The starting design was a 93-residue minibinder modelled against KaiB, a bacterial circadian clock protein.

Target sequence: MSTIKLRLYIAGRTATAEKAIRNLHRIASELEQRGEELDIEVNDVLERPQLAEDERILAAPLLIKKLPPPVRRIVGDLSEQEKILIGIDLVTDKGSGDEEA

Starting binder sequence: SKEKEKKKKELAEKIVEKLVKEKPDVYDTLLEAYLKSGFSFEEFADVTIDVLAELAKIQKKNKKGNIFDVKVIAPMKKPGGSGFAIFEFPPKN

Folding the sequences together gives this model.
């Protein structure tokens, strides 16, 4: 069992950043309803510029799924929840409808 | 504004041209463009999405296989709003 590690990077508390944060929480709620354990942080790269360099961030908002592998990056406001979950490999086609426990 | 949106589009086109012609490191190319652009991280997000969308189209048309060093999974643009892209840079050695 692995914890899903998500990191959202914003650049100041703009309207777009607040939208991305709300959408991240919706994604998190969906994953928790499915029984997933989450490790979520929101980081502002204007307050911590070394994070932008370390994580190779050049756009915001940006979500990184660090765990489980593979690592995936999502640039945008996270409004397309279902497409994001599938595209970052947190929800597979096999996961739909087979596991009822 | 219309002027900023035009500049973002023009910058994305220039970046794609360089990537296709020279096949340099995608992250380094985007970083250099960001630093010279004067755009904020949020403004450059639009440029990044446009670049990644075009790279995905080029890879699909030219044959299956990754001819760039970025892995683009889902470059999506939506009407009337911000697009998004799902991607990964390879680890640096």
């Amino acid at each position: 069992m692995s914890t899903i590690k998500l990191r959202l990077y914003i650049a100041g508390r703009t309207a777009t950043a607040e939208k991305a944060i709300r959408n991240l929480h919706r994604i998190a709620s969906e994953l928790e309803q499915r029984g997933e354990e989450l490790d979520i942080e929101v980081n502002d790269v204007l307050e911590r510029p070394q994070l932008a360099e370390d994580e190779r961030i050049l756009a915001a908002p940006l979500l990184i799924k660090k765990l489980p592998p593979p690592v995936r990056r999502i640039v945008g406001d996270l409004s397309e929840q279902e497409k994001i979950l599938i595209g970052i490999d947190l929800v597979t086609d096999k996961g739909s409808g087979d596991e009822e426990a | 504004s219309k002027e900023k949106e035009k500049k973002k589009k023009e910058l994305a086109e220039k970046i794609v041209e360089k990537l296709v012609k020279e096949k340099p490191d995608v992250y380094d190319t985007l970083l250099e463009a960001y630093l010279k652009s004067g755009f904020s991280f949020e403004e450059f997000a639009d440029v990044t999405i446009d670049v990644l969308a075009e790279l995905a189209k080029i890879q699909k048309k030219n044959k299956k296989g990754n001819i760039f060093d970025v892995k683009v999974i889902a470059p999506m643009k939506k009407p009337g709003g911000s697009g998004f892209a799902i991607f990964e840079f390879p680890p640096k050695n």

All structures and binding outcomes described here were computed rather than measured.

The binder's second and third helices gathered Y27, L30, F41 and F44 around KaiB L58. Its second strand ran alongside a target strand, with backbone hydrogen bonds from A85 to KaiB V75 and from F87 to KaiB R73. Each variant was made from, and compared with, the best design so far, called the working design. Target residues are marked KaiB; all others belong to the binder.

In the I86A variant, interaction with the target was predicted to be strongly disfavoured. I86, on the second strand, had rested against KaiB R72, I74, G87 and I88. Alanine probably left this largely nonpolar patch uncovered, and the variant could not be placed reliably.

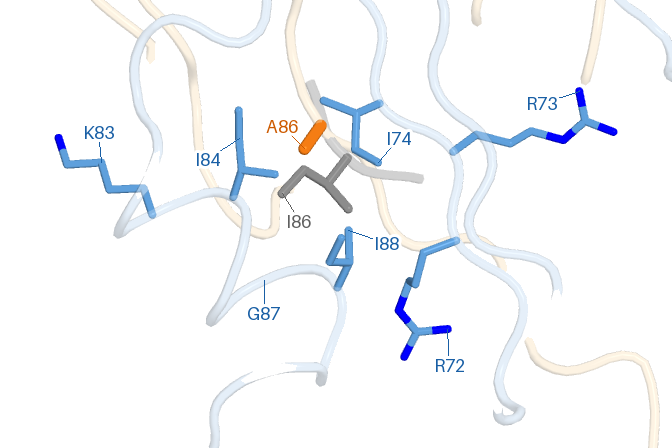
I86A laid onto the earlier pose near KaiB R72, I74, G87 and I88, with the old side chain gray, the new one orange and target residues blue. Only one of the repeated predictions is pictured each time, with dashes for its possible hydrogen bonds; some don't hold up in repeat predictions, and the text doesn't count them.

The predicted consequence of L30W with A45V was a large loss in complex formation. L30, on the second helix, had contacted KaiB L58, while A45, on the third, had grazed KaiB A59, A60 and V75. No dependable pose emerged; either larger side chain may have crowded the interface.

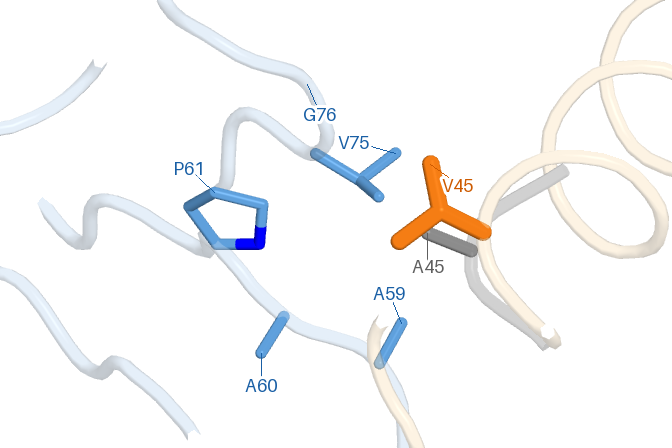
A45V laid onto the earlier pose near KaiB A59, A60 and V75.

The binder was changed by I86Q and F89D, and severe impairment of predicted binding followed. Loop residue F89 had lain against KaiB R56 and R73, with a backbone hydrogen bond to the former. Both substitutions made hydrophobic contact residues polar, which may explain the uncertain placement, although their effects could not be separated.

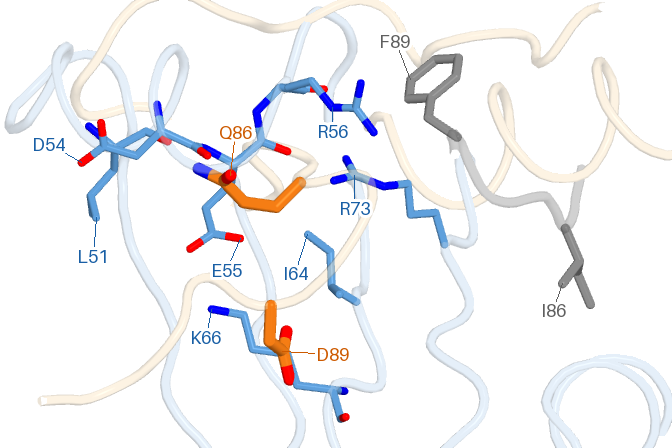
I86Q and F89D overlaid on the earlier pose, with KaiB E55, R56 and R73.

F84Y yielded a binder expected to grip the target far less firmly than the working design. F84, on the second strand, had leaned on KaiB E80 and K83, whose side chains offer nonpolar stems beneath their charged tips. The added hydroxyl may have been hard to accommodate, but there was no reliable pose to confirm this.

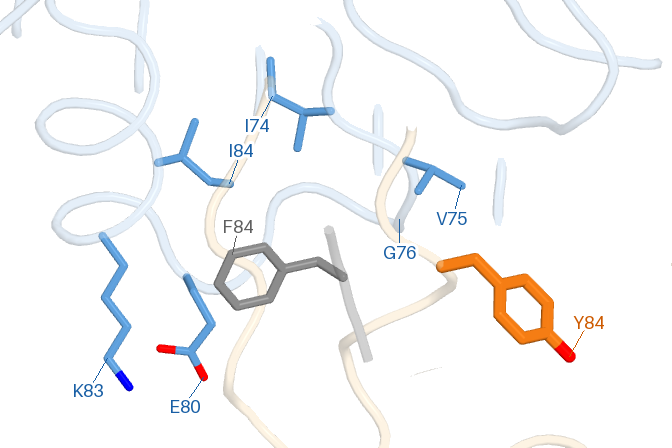
F84Y overlaid on the earlier pose near KaiB E80, K83 and I84.

Introducing F84R brought a steep decline in predicted binding. Arginine could in principle have paired with KaiB E80, but it also brought positive charge towards KaiB K83, and no convincing complex formed. Together with F84Y, this suggested a preference for a wholly nonpolar ring.

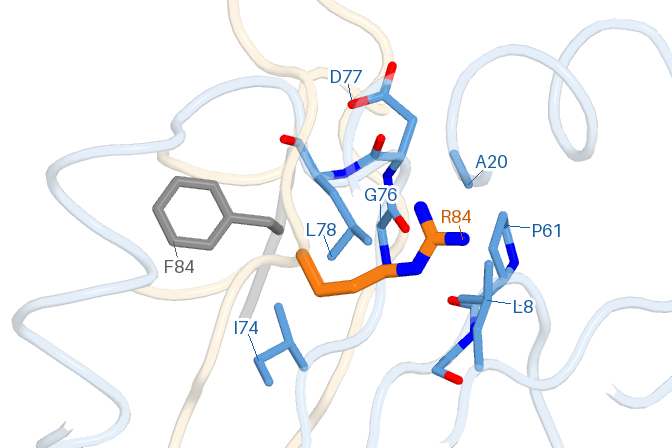
F84R laid onto the earlier pose, with KaiB L62, I74, G76 and D77.

With F44Y and T48E, the modelled interaction was heavily disfavoured. On the third helix, F44 had packed against KaiB L58, and T48 had skimmed KaiB L58 and A59. Burying a hydroxyl or a charge on that nonpolar surface would be costly, so either substitution might have accounted for the unresolved pose.

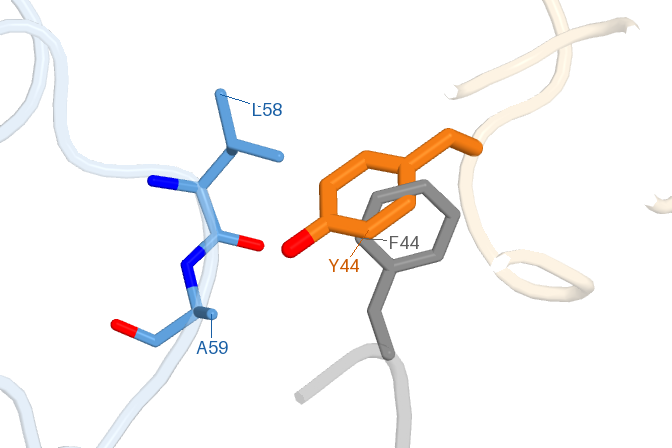
F44Y superposed on the earlier pose beside KaiB L58 and A59.

For I73Y, the computed consequence was a large loss of binding. I73, on the first strand, had contacted KaiB R72. The variant had no trustworthy placement, perhaps because the long, rigid tyrosine did not fit where compact isoleucine had.

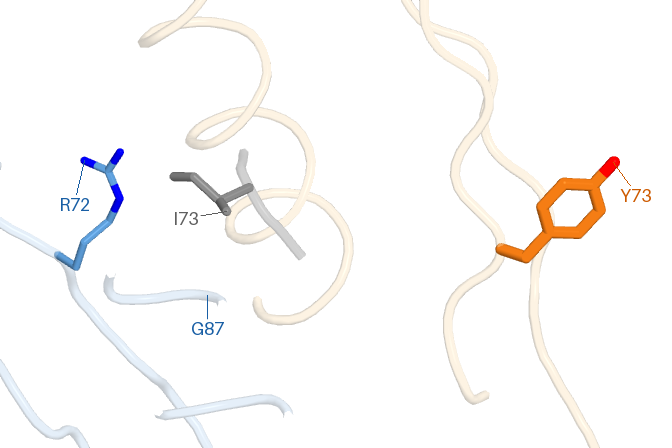
I73Y superposed on the earlier pose beside KaiB R72 and G87.

The substitution K78D was made, and predicted binding was greatly impaired. K78, on the first strand, had only brushed KaiB E80. Reversing its charge plausibly created repulsion between two acidic side chains, though the resulting pose was too uncertain to show it.

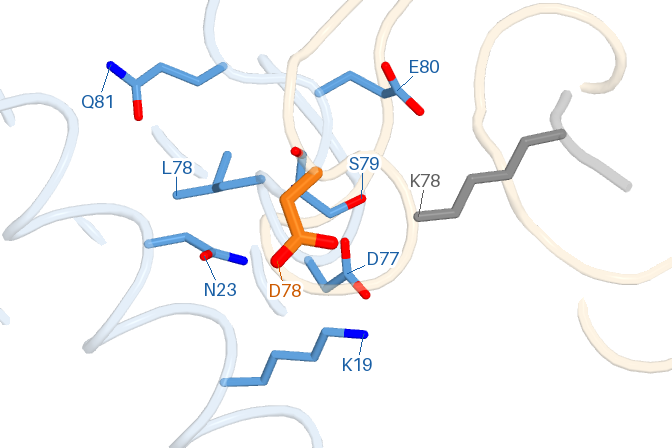
K78D laid onto the earlier pose near KaiB D77, S79 and E80.

F84I with E88S gave a binder predicted to hold the target much more weakly. The pose shifted: position 84 left KaiB E80 and K83 for glancing contact with KaiB A59 and A60, while position 88, on the same strand, moved from the fringe of KaiB V71 and R72 to that of KaiB A52 and I57. I73 picked up KaiB E80 and K83, but F41 lost its packing against KaiB A11 and V45 and its backbone hydrogen bond to KaiB A60. Changes in the strand had thus disturbed a helix's contacts as well.

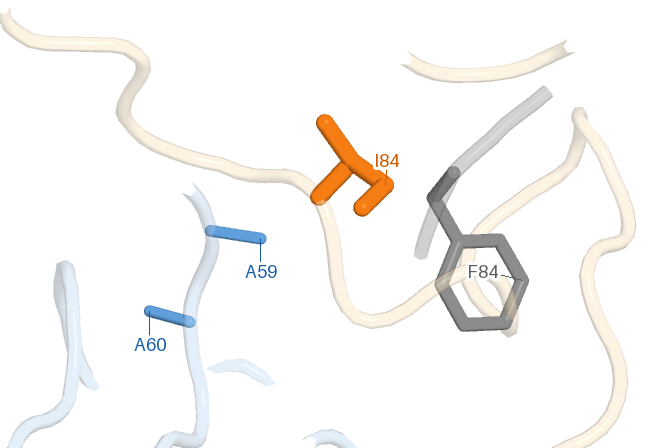
F84I with KaiB A59 and A60, the old binder laid onto the new pose.

Introducing K78T produced no appreciable shift in predicted binding, and it was not kept. Threonine touched KaiB E80 as lightly as lysine had, and K92 came near the like-charged KaiB R56. The positive charge at position 78 therefore seemed dispensable, suggesting that K78D had suffered from gaining aspartate more than from losing lysine.

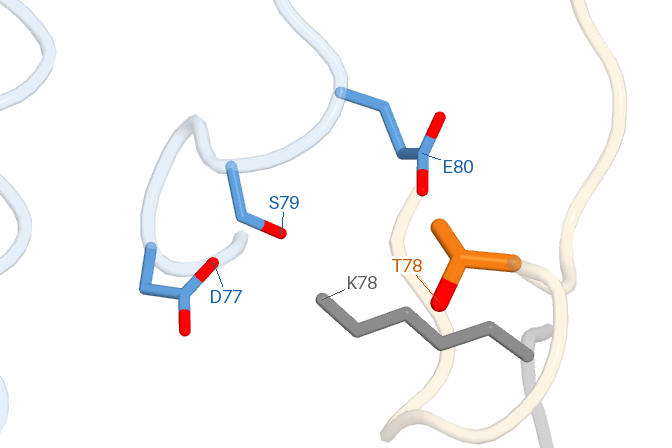
K78T beside KaiB D77, S79 and E80.

Under K92Q, interaction was computed to be strongly disfavoured. Loop residue K92 had made only marginal contact with KaiB R56, yet the variant lacked a credible pose. The contacts did not explain this result.

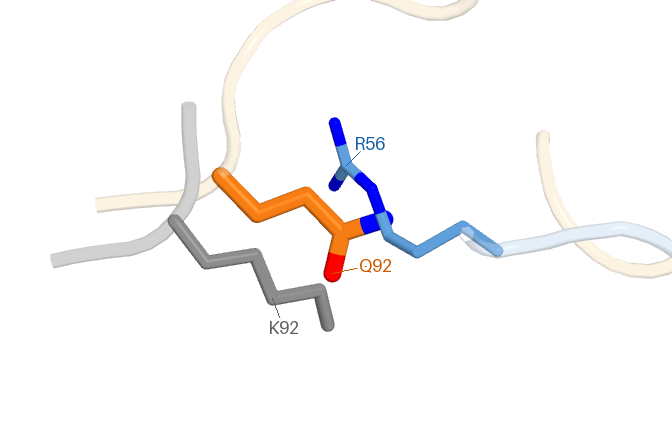
K92Q overlaid on the earlier pose beside KaiB R56.

Combining L31F and I86Y meant a large predicted loss in complex formation. L31, on the second helix, had scarcely reached KaiB L58, whereas I86 had been seated against KaiB I74 and its neighbours. Either ring could have been too bulky, and the binder's position became uncertain. Small, polar and aromatic replacements of I86 had now all fared poorly, though only alanine had been tested alone.

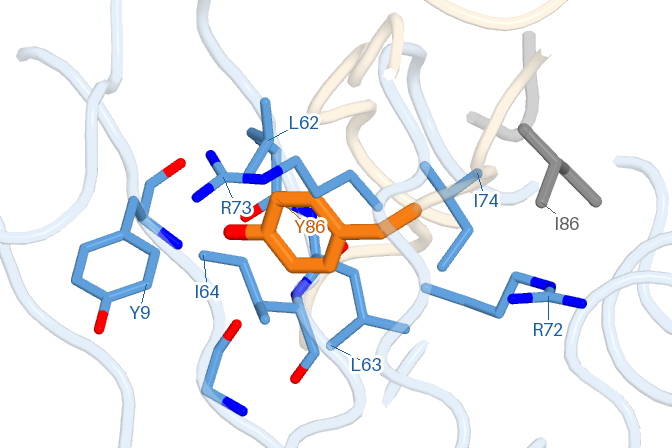
I86Y laid onto the earlier pose, with KaiB L62, R72, R73 and I74.

Y34F yielded a binder predicted to grip the target more firmly, and it became the working design. On the second helix, tyrosine had only grazed KaiB L58, whereas phenylalanine packed against it. F41 also gained contact with KaiB A52, and A45 with KaiB A59. Removing the hydroxyl probably let the helices settle more closely around the hydrophobic leucine.

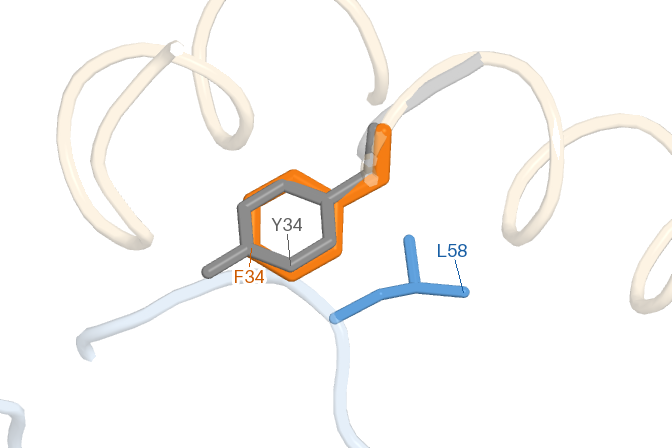
Y34F beside KaiB L58.

Introducing F41Y into this new working design caused a sharp decline in predicted binding. F41, on the third helix, had nestled among KaiB A11, V45, L46, A52, I57, L58, A59 and A60. That hydrophobic pocket presumably offered a hydroxyl neither room nor a partner, and no reliable complex was obtained.

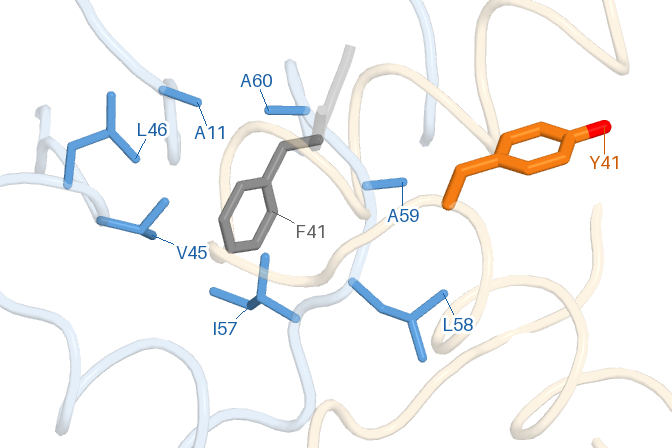
F41Y superposed on the earlier pose among KaiB A11, V45, L46 and I57 to A60.

With L30W alone, the modelled interaction was strongly disfavoured. Leucine had fitted against KaiB L58, whereas tryptophan left the pose undefined, probably through crowding. L30W might thus have sufficed for the earlier loss alongside A45V, whose own effect remained unknown.

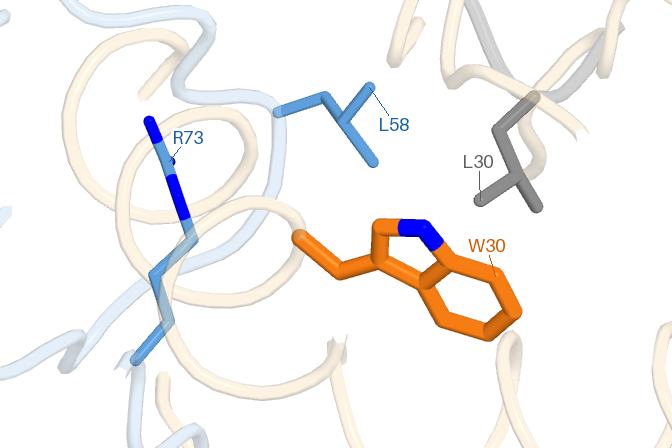
L30W overlaid on the earlier pose, with KaiB L58 and R73.

The predicted consequence of Q59N with P91D was a gain in complex formation, and both joined Y34F in the working design. Position 59, on the third helix, had no persistent target contact before or after. In the loop, position 91 gave up its slight contact with KaiB R56, and P90 lost its backbone hydrogen bond to that residue; elsewhere, I73 gained contact with KaiB G87. These changes did not clearly explain the gain, and neither substitution could be credited alone.

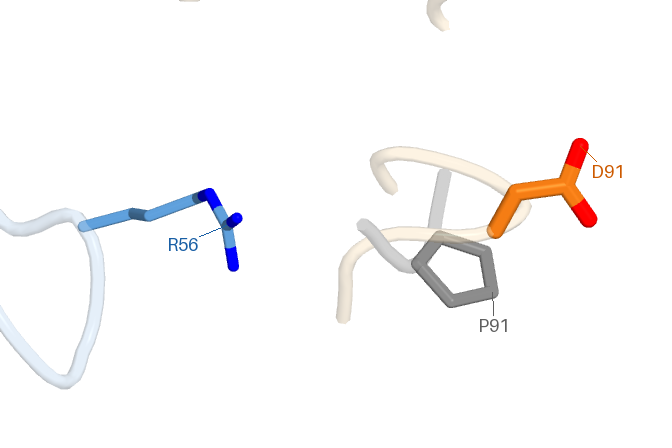
P91D shown with KaiB R56.

The best design overall carried Y34F, Q59N and P91D. Its interface was modelled with confidence, and its predicted binding was far better than that of the starting design.

Final binder sequence: SKEKEKKKKELAEKIVEKLVKEKPDVYDTLLEAFLKSGFSFEEFADVTIDVLAELAKINKKNKKGNIFDVKVIAPMKKPGGSGFAIFEFPDKN

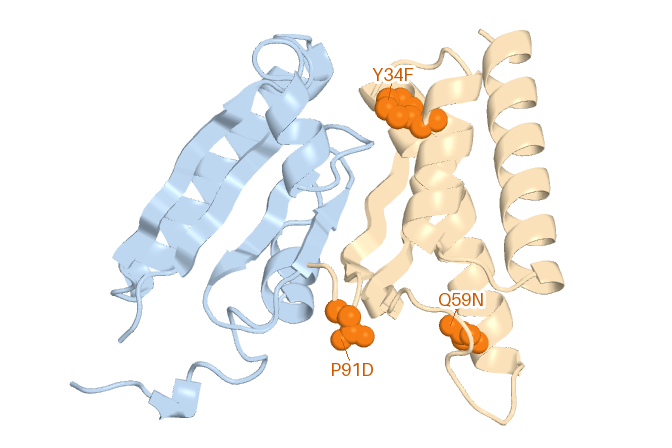
The final complex, with KaiB pale blue, the binder pale orange and side chains that differ from the start as orange spheres.

Taken together, the predictions favoured closely fitted hydrophobic side chains on both helices and strands. On the helices, that meant phenylalanine at 41 in the pocket by KaiB V45 and L46, with leucine at 30 and phenylalanines at 34 and 44 around KaiB L58. On the strands, it meant isoleucine at 73 and 86 and phenylalanine at 84, beside the backbone pairing made by A85 and F87. The final model also had salt bridges from K78 to KaiB E80 and from E88 to KaiB R72, although threonine had earlier been tolerated at 78. The predictions argued against hydroxyls on the rings at 41 and 84, arginine at 84, bulky aromatics at 30 and 73, a shortened side chain at 86, negative charge at 78 and, for unclear reasons, glutamine at 92.